# Reading a minibinder interface, side chain by side chain

The target was an anti-sigma factor antagonist from Streptomyces.

Target sequence: MPDRDLTVTLRPHPAGPFLLEVSGELDHHTADRMREALNELPRDRGTAVVIDLSGLVYCDSSGITVLITAYHLTQSLGGSLALAGLDDDIMRVFGIVGLDQIFAFYDSVEEAVAALSG

Starting minibinder: NSEEDELYEVENPKLRRLLRRFHEALAKALKEQREKGKAYFSEERLKEIMEILSEILEVMEEEAEQ

A model of the two together, with the target as the first chain:
Amino acid sequence: MPDRDLTVTLRPHPAGPFLLEVSGELDHHTADRMREALNELPRDRGTAVVIDLSGLVYCDSSGITVLITAYHLTQSLGGSLALAGLDDDIMRVFGIVGLDQIFAFYDSVEEAVAALSG
Amino acid sequence: NSEEDELYEVENPKLRRLLRRFHEALAKALKEQREKGKAYFSEERLKEIMEILSEILEVMEEEAEQ
């Protein structure tokens, strides 16, 4: 299989936040698919997004930059962003570079949804 | 160029330049980490990344205040 597969699906969650489900490799070859999904996000004030990263198996600097761009978008809408299910090895990199100053991390989508809904 | 293509959705030119710098610094750090094992970011690269991230946060906060 190609190392550059990425699937990104945007759907509403019954509790209110949108879910952006990401599976595969997020890198400079696939970042456009992530950006396309973000462009479909409703631009209503207060839009809340959970990015489900439980299927993410690889993330490079392009991928991290796209995630920061997603955070910037939700902030500009007065909304919120949470990351769920990130692999421990990737989480270690995020923690070392200080991304916990930007992102709220949760073990599961349901925990992230509860946090953004309450 | 291809670097600007990844940041085209960012309208604020100061933020766009900072994100480009962040991307480049992080790419170098991750390459060094792979070459030396995942336990290491060099002190120089980590300091650079953290400084750029701090600037990004400041610009985002300034935008939110407008």

All structures and binding outcomes here were predicted by computer, not measured.

## The binder's second helix

With L19N, the binder was predicted to hold the target less tightly than the starting design did. L19, in helix 2, had rested against target I68, and a polar amide probably suited that greasy neighbor poorly. The variant could not be placed reliably, so its contacts were unknown.

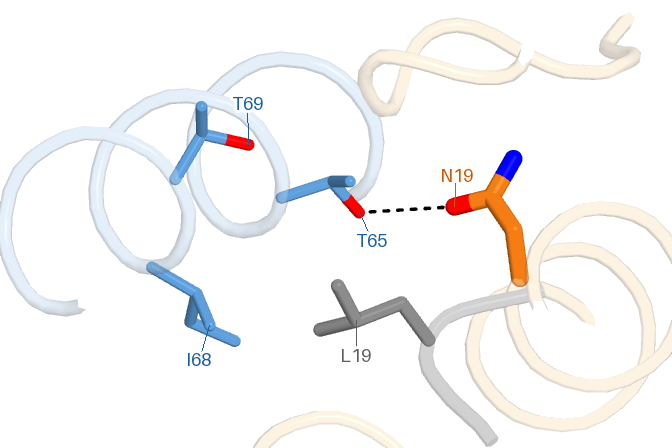
L19N beside target T65, I68 and T69, with the old side chain gray, the new one orange and target residues blue. In every panel, a dashed line is a polar contact in that particular model; the text goes by what most predictions agree on, which may be fewer bonds.

The predicted effect of F22A+L30H+E61S was unfavorable. In helix 2, F22 had covered target I64 and I68, and L30 had met target D60 and S61; E61, in helix 3, had no regular partner. Lost nonpolar surface was a plausible cause, but no dependable pose emerged to confirm it.

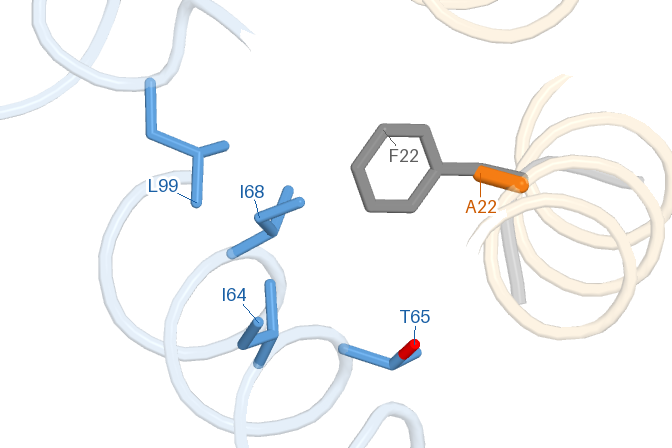
F22A overlaid on the earlier pose, near target I64, I68 and L99.

Modeled binding after F22H+Y40T was weaker, again with an uncertain pose. The binder's loop residue Y40 had made no lasting contact, so suspicion fell on histidine, a smaller, more polar ring than phenylalanine for facing two target isoleucines.

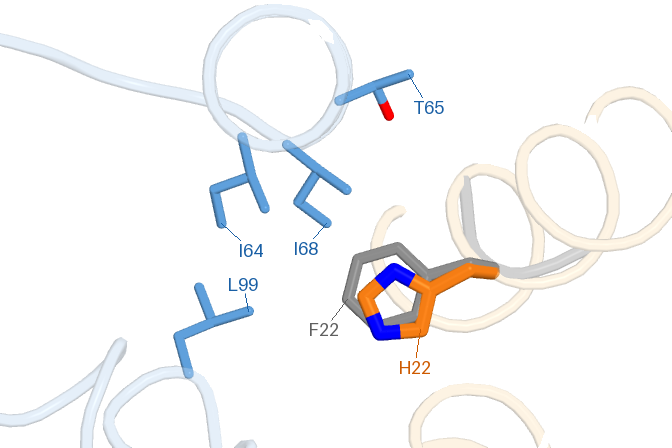
F22H with target I64, T65, I68 and L99.

L26A+L30K, placed in the starting design, shifted predicted binding unfavorably. These helix 2 leucines had together covered target D60, S61 and I64. Lysine could in principle pair with that aspartate, but there was no trustworthy pose to show it.

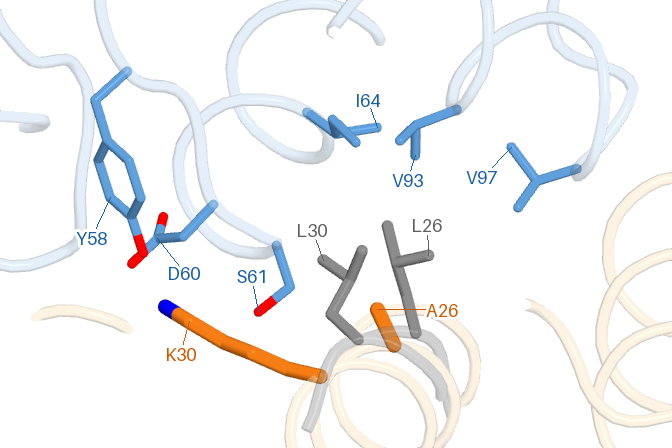
L26A+L30K overlaid on the earlier pose, near target D60, S61 and I64.

## The first loop and the third helix

The Y8Q change hurt predicted binding. The binder's loop tyrosine had leaned on target R35, as aromatic rings often do with arginine. Where the glutamine went was unresolved.

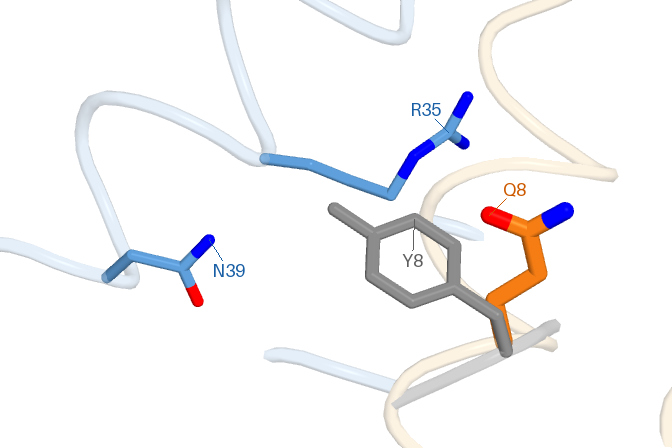
Y8Q overlaid on the earlier pose, near target R35 and N39.

Once Y8R+L53F was introduced, the modeled interaction weakened. Besides charging the loop, it enlarged a helix 3 residue that had fitted against target G98, L99 and I102. Crowding was possible, but without a settled pose neither replacement could be blamed.

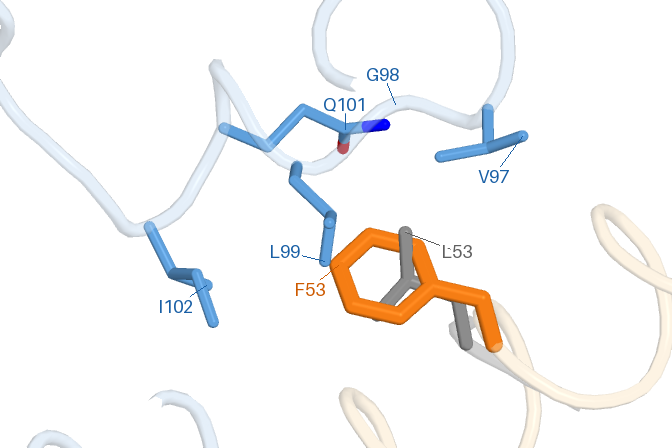
L53F with target G98, L99 and I102.

With L30S+M50V, the binder appeared to hold less tightly in the prediction. L30 had met target D60 and S61, and M50, in helix 3, had reached target V97 and G98. The shorter replacements may have left gaps, though their placement was uncertain.

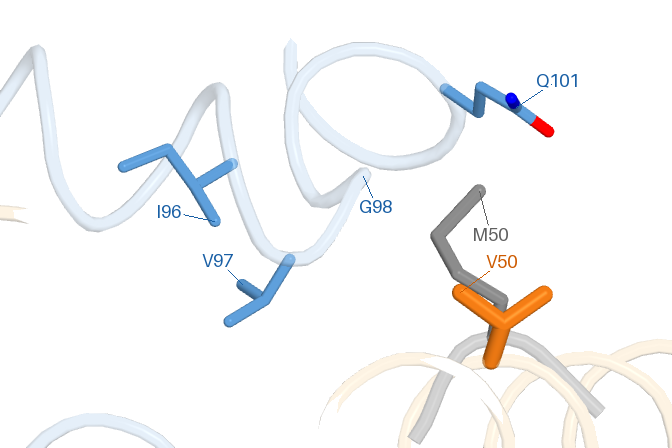
M50V with target I96, V97 and G98.

The computed effect of E9D was strongly favorable, making this the current lead. The loop residue kept its charge, lost one methylene and still lay against target R35. Elsewhere, binder H23 gained hydrogen bonds to target S61 and S62, and binder L19 reached target T65. The shorter side chain may have let helix 2 settle better.

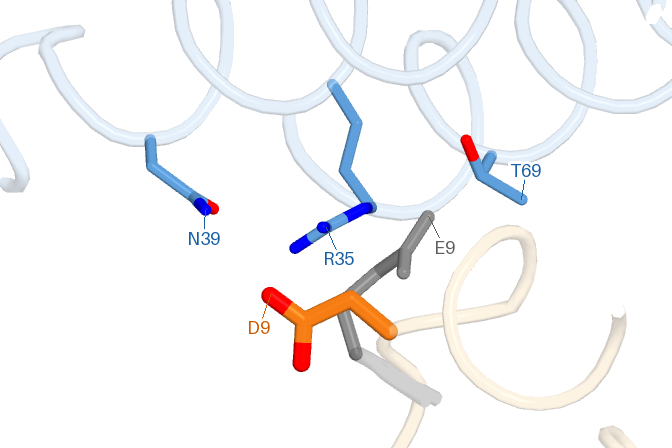
E9D with target R35, N39 and T69.

Predicted binding after Y8R+F41L+L57Q was far weaker. Y8 had lain on target T65 in the current lead; arginine instead formed a salt bridge with target D32, close to the positive target R35. In the binder's second loop, L41 kept target I96 but lost V93. In helix 3, Q57 kept target I102 and hydrogen-bonded to the target's Q101 backbone. Binder L19 and K38 also lost contacts, so the new polar bonds apparently did not repay the losses.

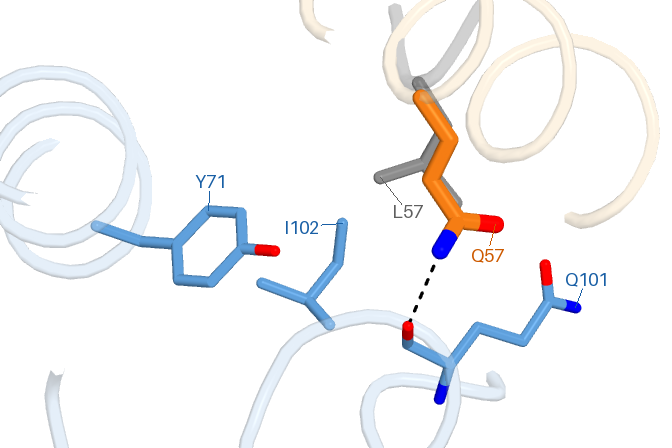
L57Q with target Y71, Q101 and I102.

## Around target I64, V93 and I96

L30F+M50R, placed in the current lead, shifted predicted binding favorably, and both were carried forward. F30 kept the leucine's contacts with target D60 and S61 and extended to the nonpolar I64 and V93. Where M50 had by now only grazed the target, R50 hydrogen-bonded to its I96 backbone. Either gain could have mattered.

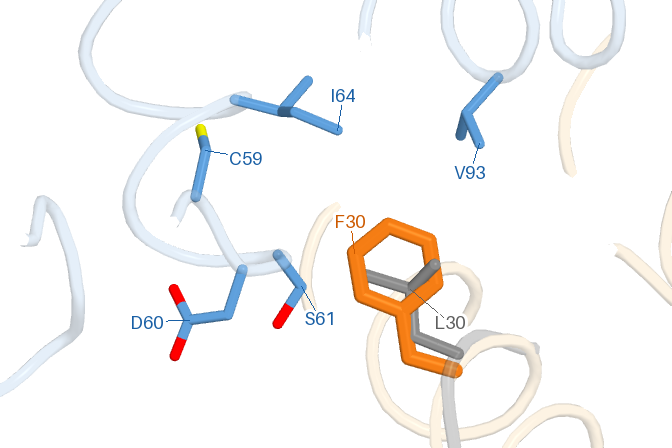
L30F with target D60, S61, I64 and V93.

The D9G+F30L+E55Q change was about neutral for predicted binding and was not kept. L30 gave up target I64 and V93, G9 left target R35 and N39 to brush H72, and binder position 55 stayed unengaged. Binder V10 gained target T69, which may have compensated; alternatively, the F30 ring was not essential.

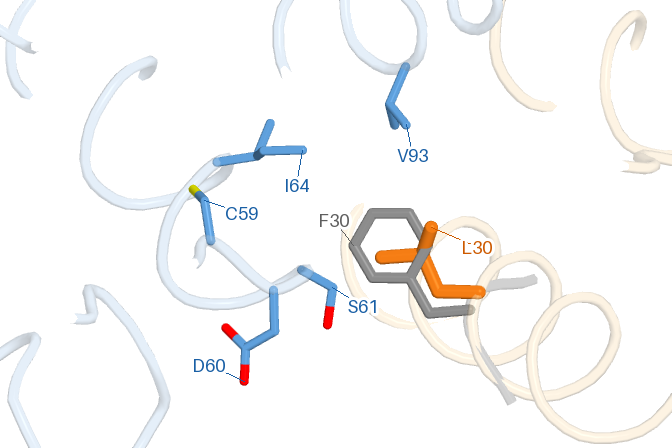
F30L with target D60, S61, I64 and V93.

## The edge at target H72

Once M60H was introduced, the computed interaction weakened. Histidine sat against target Y71 and H72 as methionine had, but nearby in helix 3, E63 lost its hydrogen bond to target H72. Binder E6 also lost a backbone hydrogen bond with target R35. A flexible, nonpolar chain perhaps fitted these rings better.

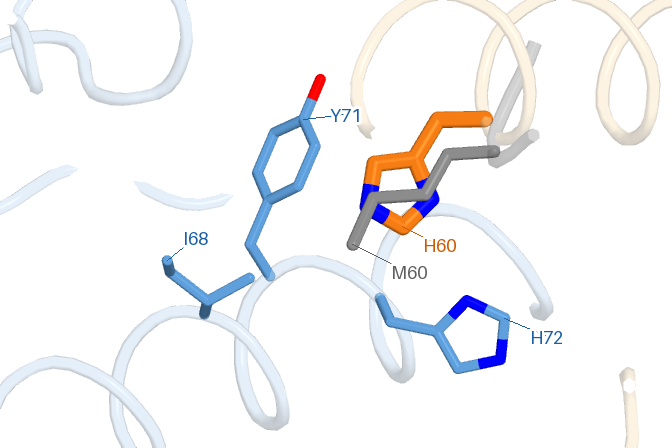
M60H with target I68, Y71 and H72.

With Y8M+A27L+E63D, the binder was expected to bind less tightly. M8 lost target T65, while L27, in helix 2, made fuller contact with target S61. D63 seemed too short to keep the hydrogen bond to target H72. New contacts from binder S54 and M60 apparently did not compensate.

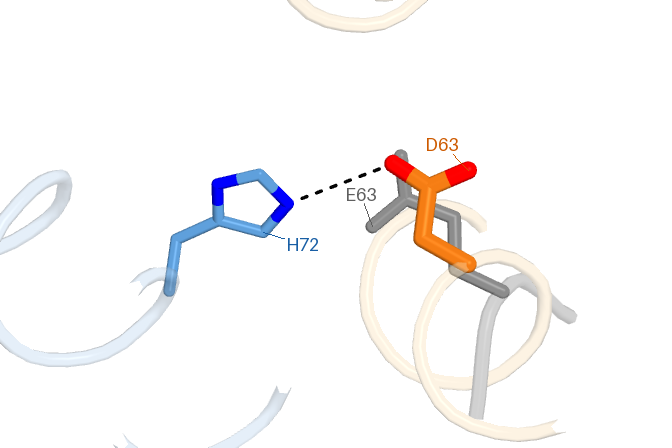
E63D beside target H72.

## Along the target helix from S61 to T69

The predicted effect of L7H+F30W+R50I was strongly unfavorable, and the binder shifted position. In helix 1, H7 lost the leucine's hold on target S62 and T65. I50 could not supply arginine's hydrogen bond, and W30 left the phenylalanine's patch, merely skimming target Q101. Tryptophan may have been too bulky, though it was not tested alone.

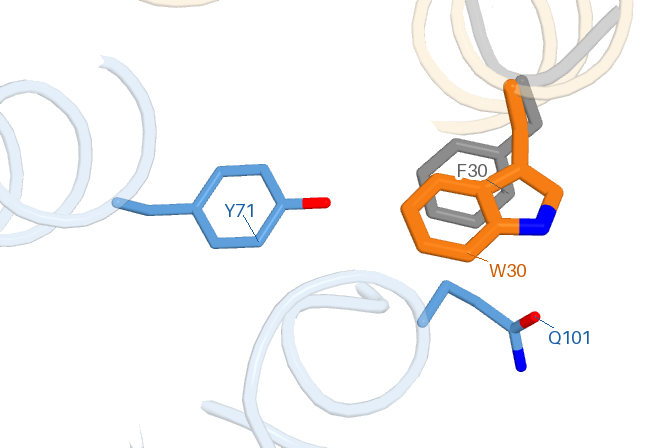
F30W near target Y71 and Q101, with the old binder overlaid on the new pose.

Modeled binding after L7V+V10A+H23Y was weaker. The smaller V7 lost target S62 and T65, and A10, in the loop, lost target H72. Y23 still touched target S61 and S62 but hydrogen-bonded to neither, suggesting that histidine's ring nitrogens were better placed for those hydroxyls.

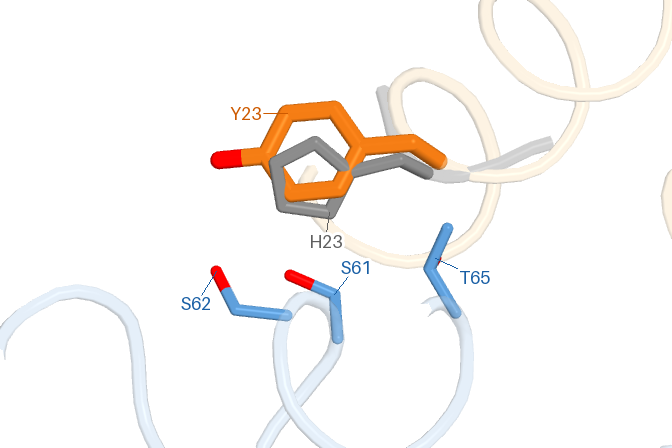
H23Y with target S61, S62 and T65.

L15F+L26H+L57V, placed in the current lead, shifted predicted binding sharply for the worse. F15, in helix 2, still met target H72, while the shorter V57 scarcely reached target I102. H26 kept the leucine's neighbors but put a polar ring against target I64 and V97. That may explain why binder F30, one turn away, lost target I64 and V93.

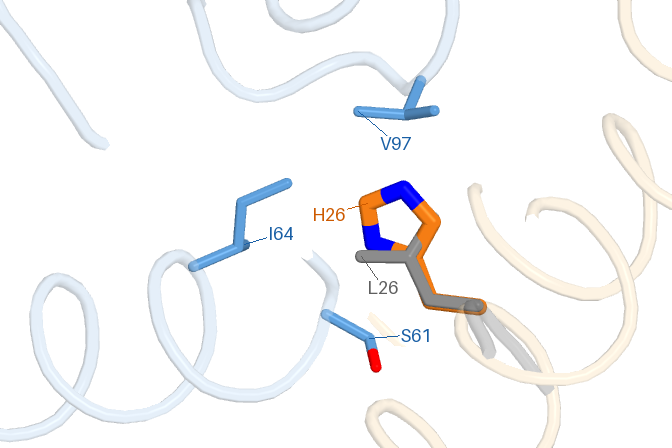
L26H with target S61, I64 and V97.

The E6L+Y8K+L57I change helped predicted binding and became the current lead. In helix 1, E6 had offered a backbone hydrogen bond with target R35; leucine instead nestled among target A31, S62, T65 and V66, an uncharged patch suited to a nonpolar chain. I57 added target Q101 to I102, and binder D9 hydrogen-bonded to target N39. K8 left target T65 and approached the like-charged target R35, so it may simply have been carried by the other gains.

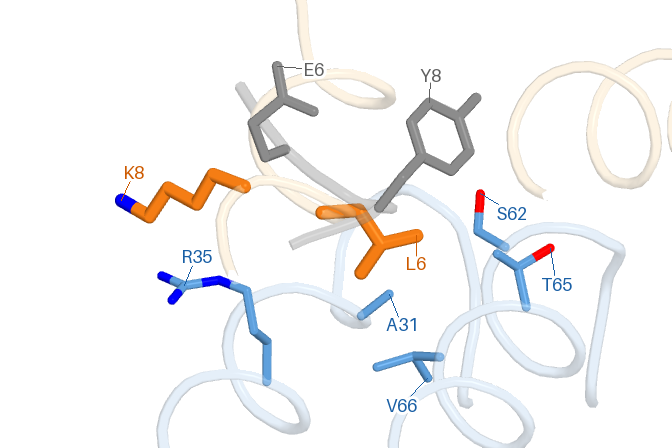
E6L+Y8K with target A31, R35, S62, T65 and V66.

Once D5E+V10I was introduced, the modeled interaction persisted roughly unaltered, and the current lead stayed. In helix 1, the longer E5 turned a glancing contact with target R35 into a salt bridge and a backbone hydrogen bond, but neared the negative target D32. I10 settled more fully on target T69. Repulsion may have offset these gains.

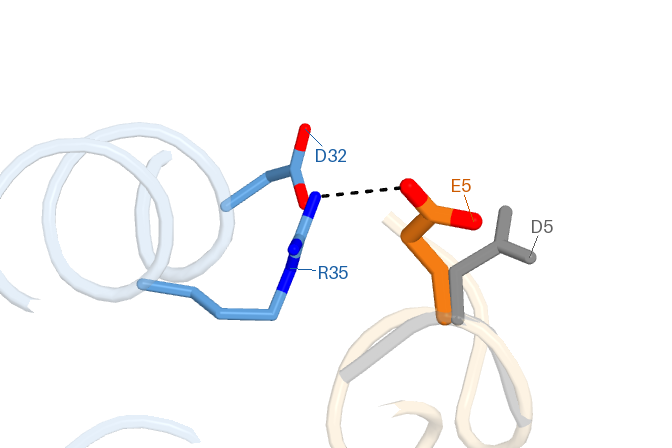
D5E with target D32 and R35.

With F22L+A27S+R50E, the binder was predicted to bind about as tightly, and the replacements were not kept. L22 lost target I64 and V97 and only brushed I68, S27 grazed target S61 as alanine had, and E50 lost the bond to target I96. Binder L26, L46 and I49 closed onto target V97, possibly making up the difference.

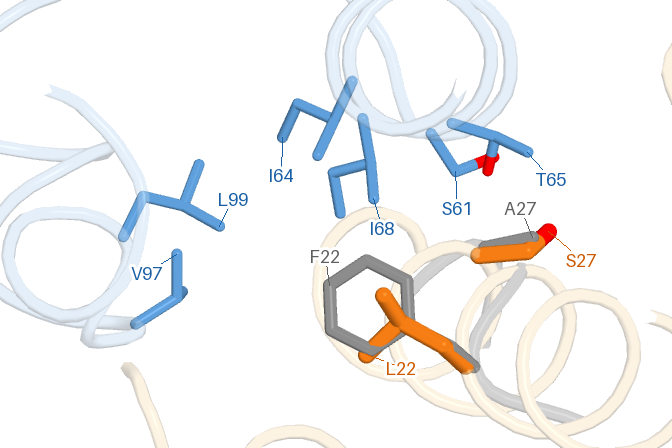
F22L+A27S with target S61, I64, I68 and V97.

## The whole interface

The best design carried E6L+Y8K+E9D+L30F+M50R+L57I. It was predicted to bind far better than the start, with a confidently modeled interface.

Final sequence: NSEEDLLKDVENPKLRRLLRRFHEALAKAFKEQREKGKAYFSEERLKEIREILSEIIEVMEEEAEQ

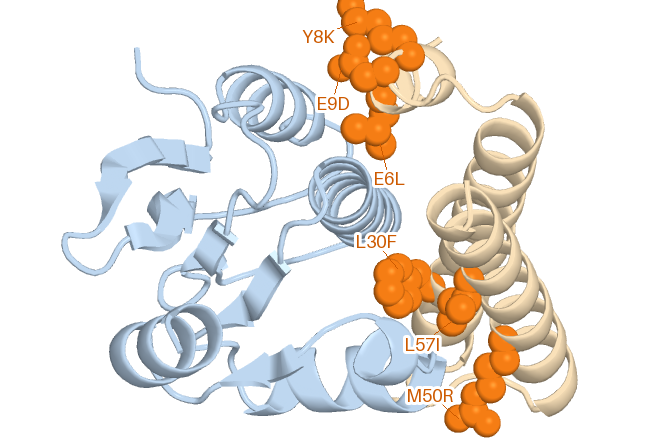
The final complex, with the target pale blue, the binder pale orange and side chains that differ from the start as orange spheres.

The predictions favored a nonpolar binder face: L19, F22, L26 and F30 over target I64, I68, V93 and V97, with binder F41, L46, L53 and I57 continuing toward target I102. Leucine was tolerated at binder positions 22 and 30 alongside other replacements. At the edges, the favored design had leucine at position 6 beside target V66 and methionine at position 60 beside target Y71 and H72.

Among polar binder residues, aspartate at position 9, near target R35 and N39, was the only replacement to improve predicted binding on its own. The models also favored keeping H23 for target S61 and S62, and E63 for target H72. Binder R50 reached the target backbone but appeared replaceable.

The predictions argued against polar side chains at binder positions 19, 22, 26 and 30, histidine at 60, tryptophan at 30, and trimming positions 7, 57 or 63. Most of those replacements came in combinations, so they were warnings rather than isolated causes.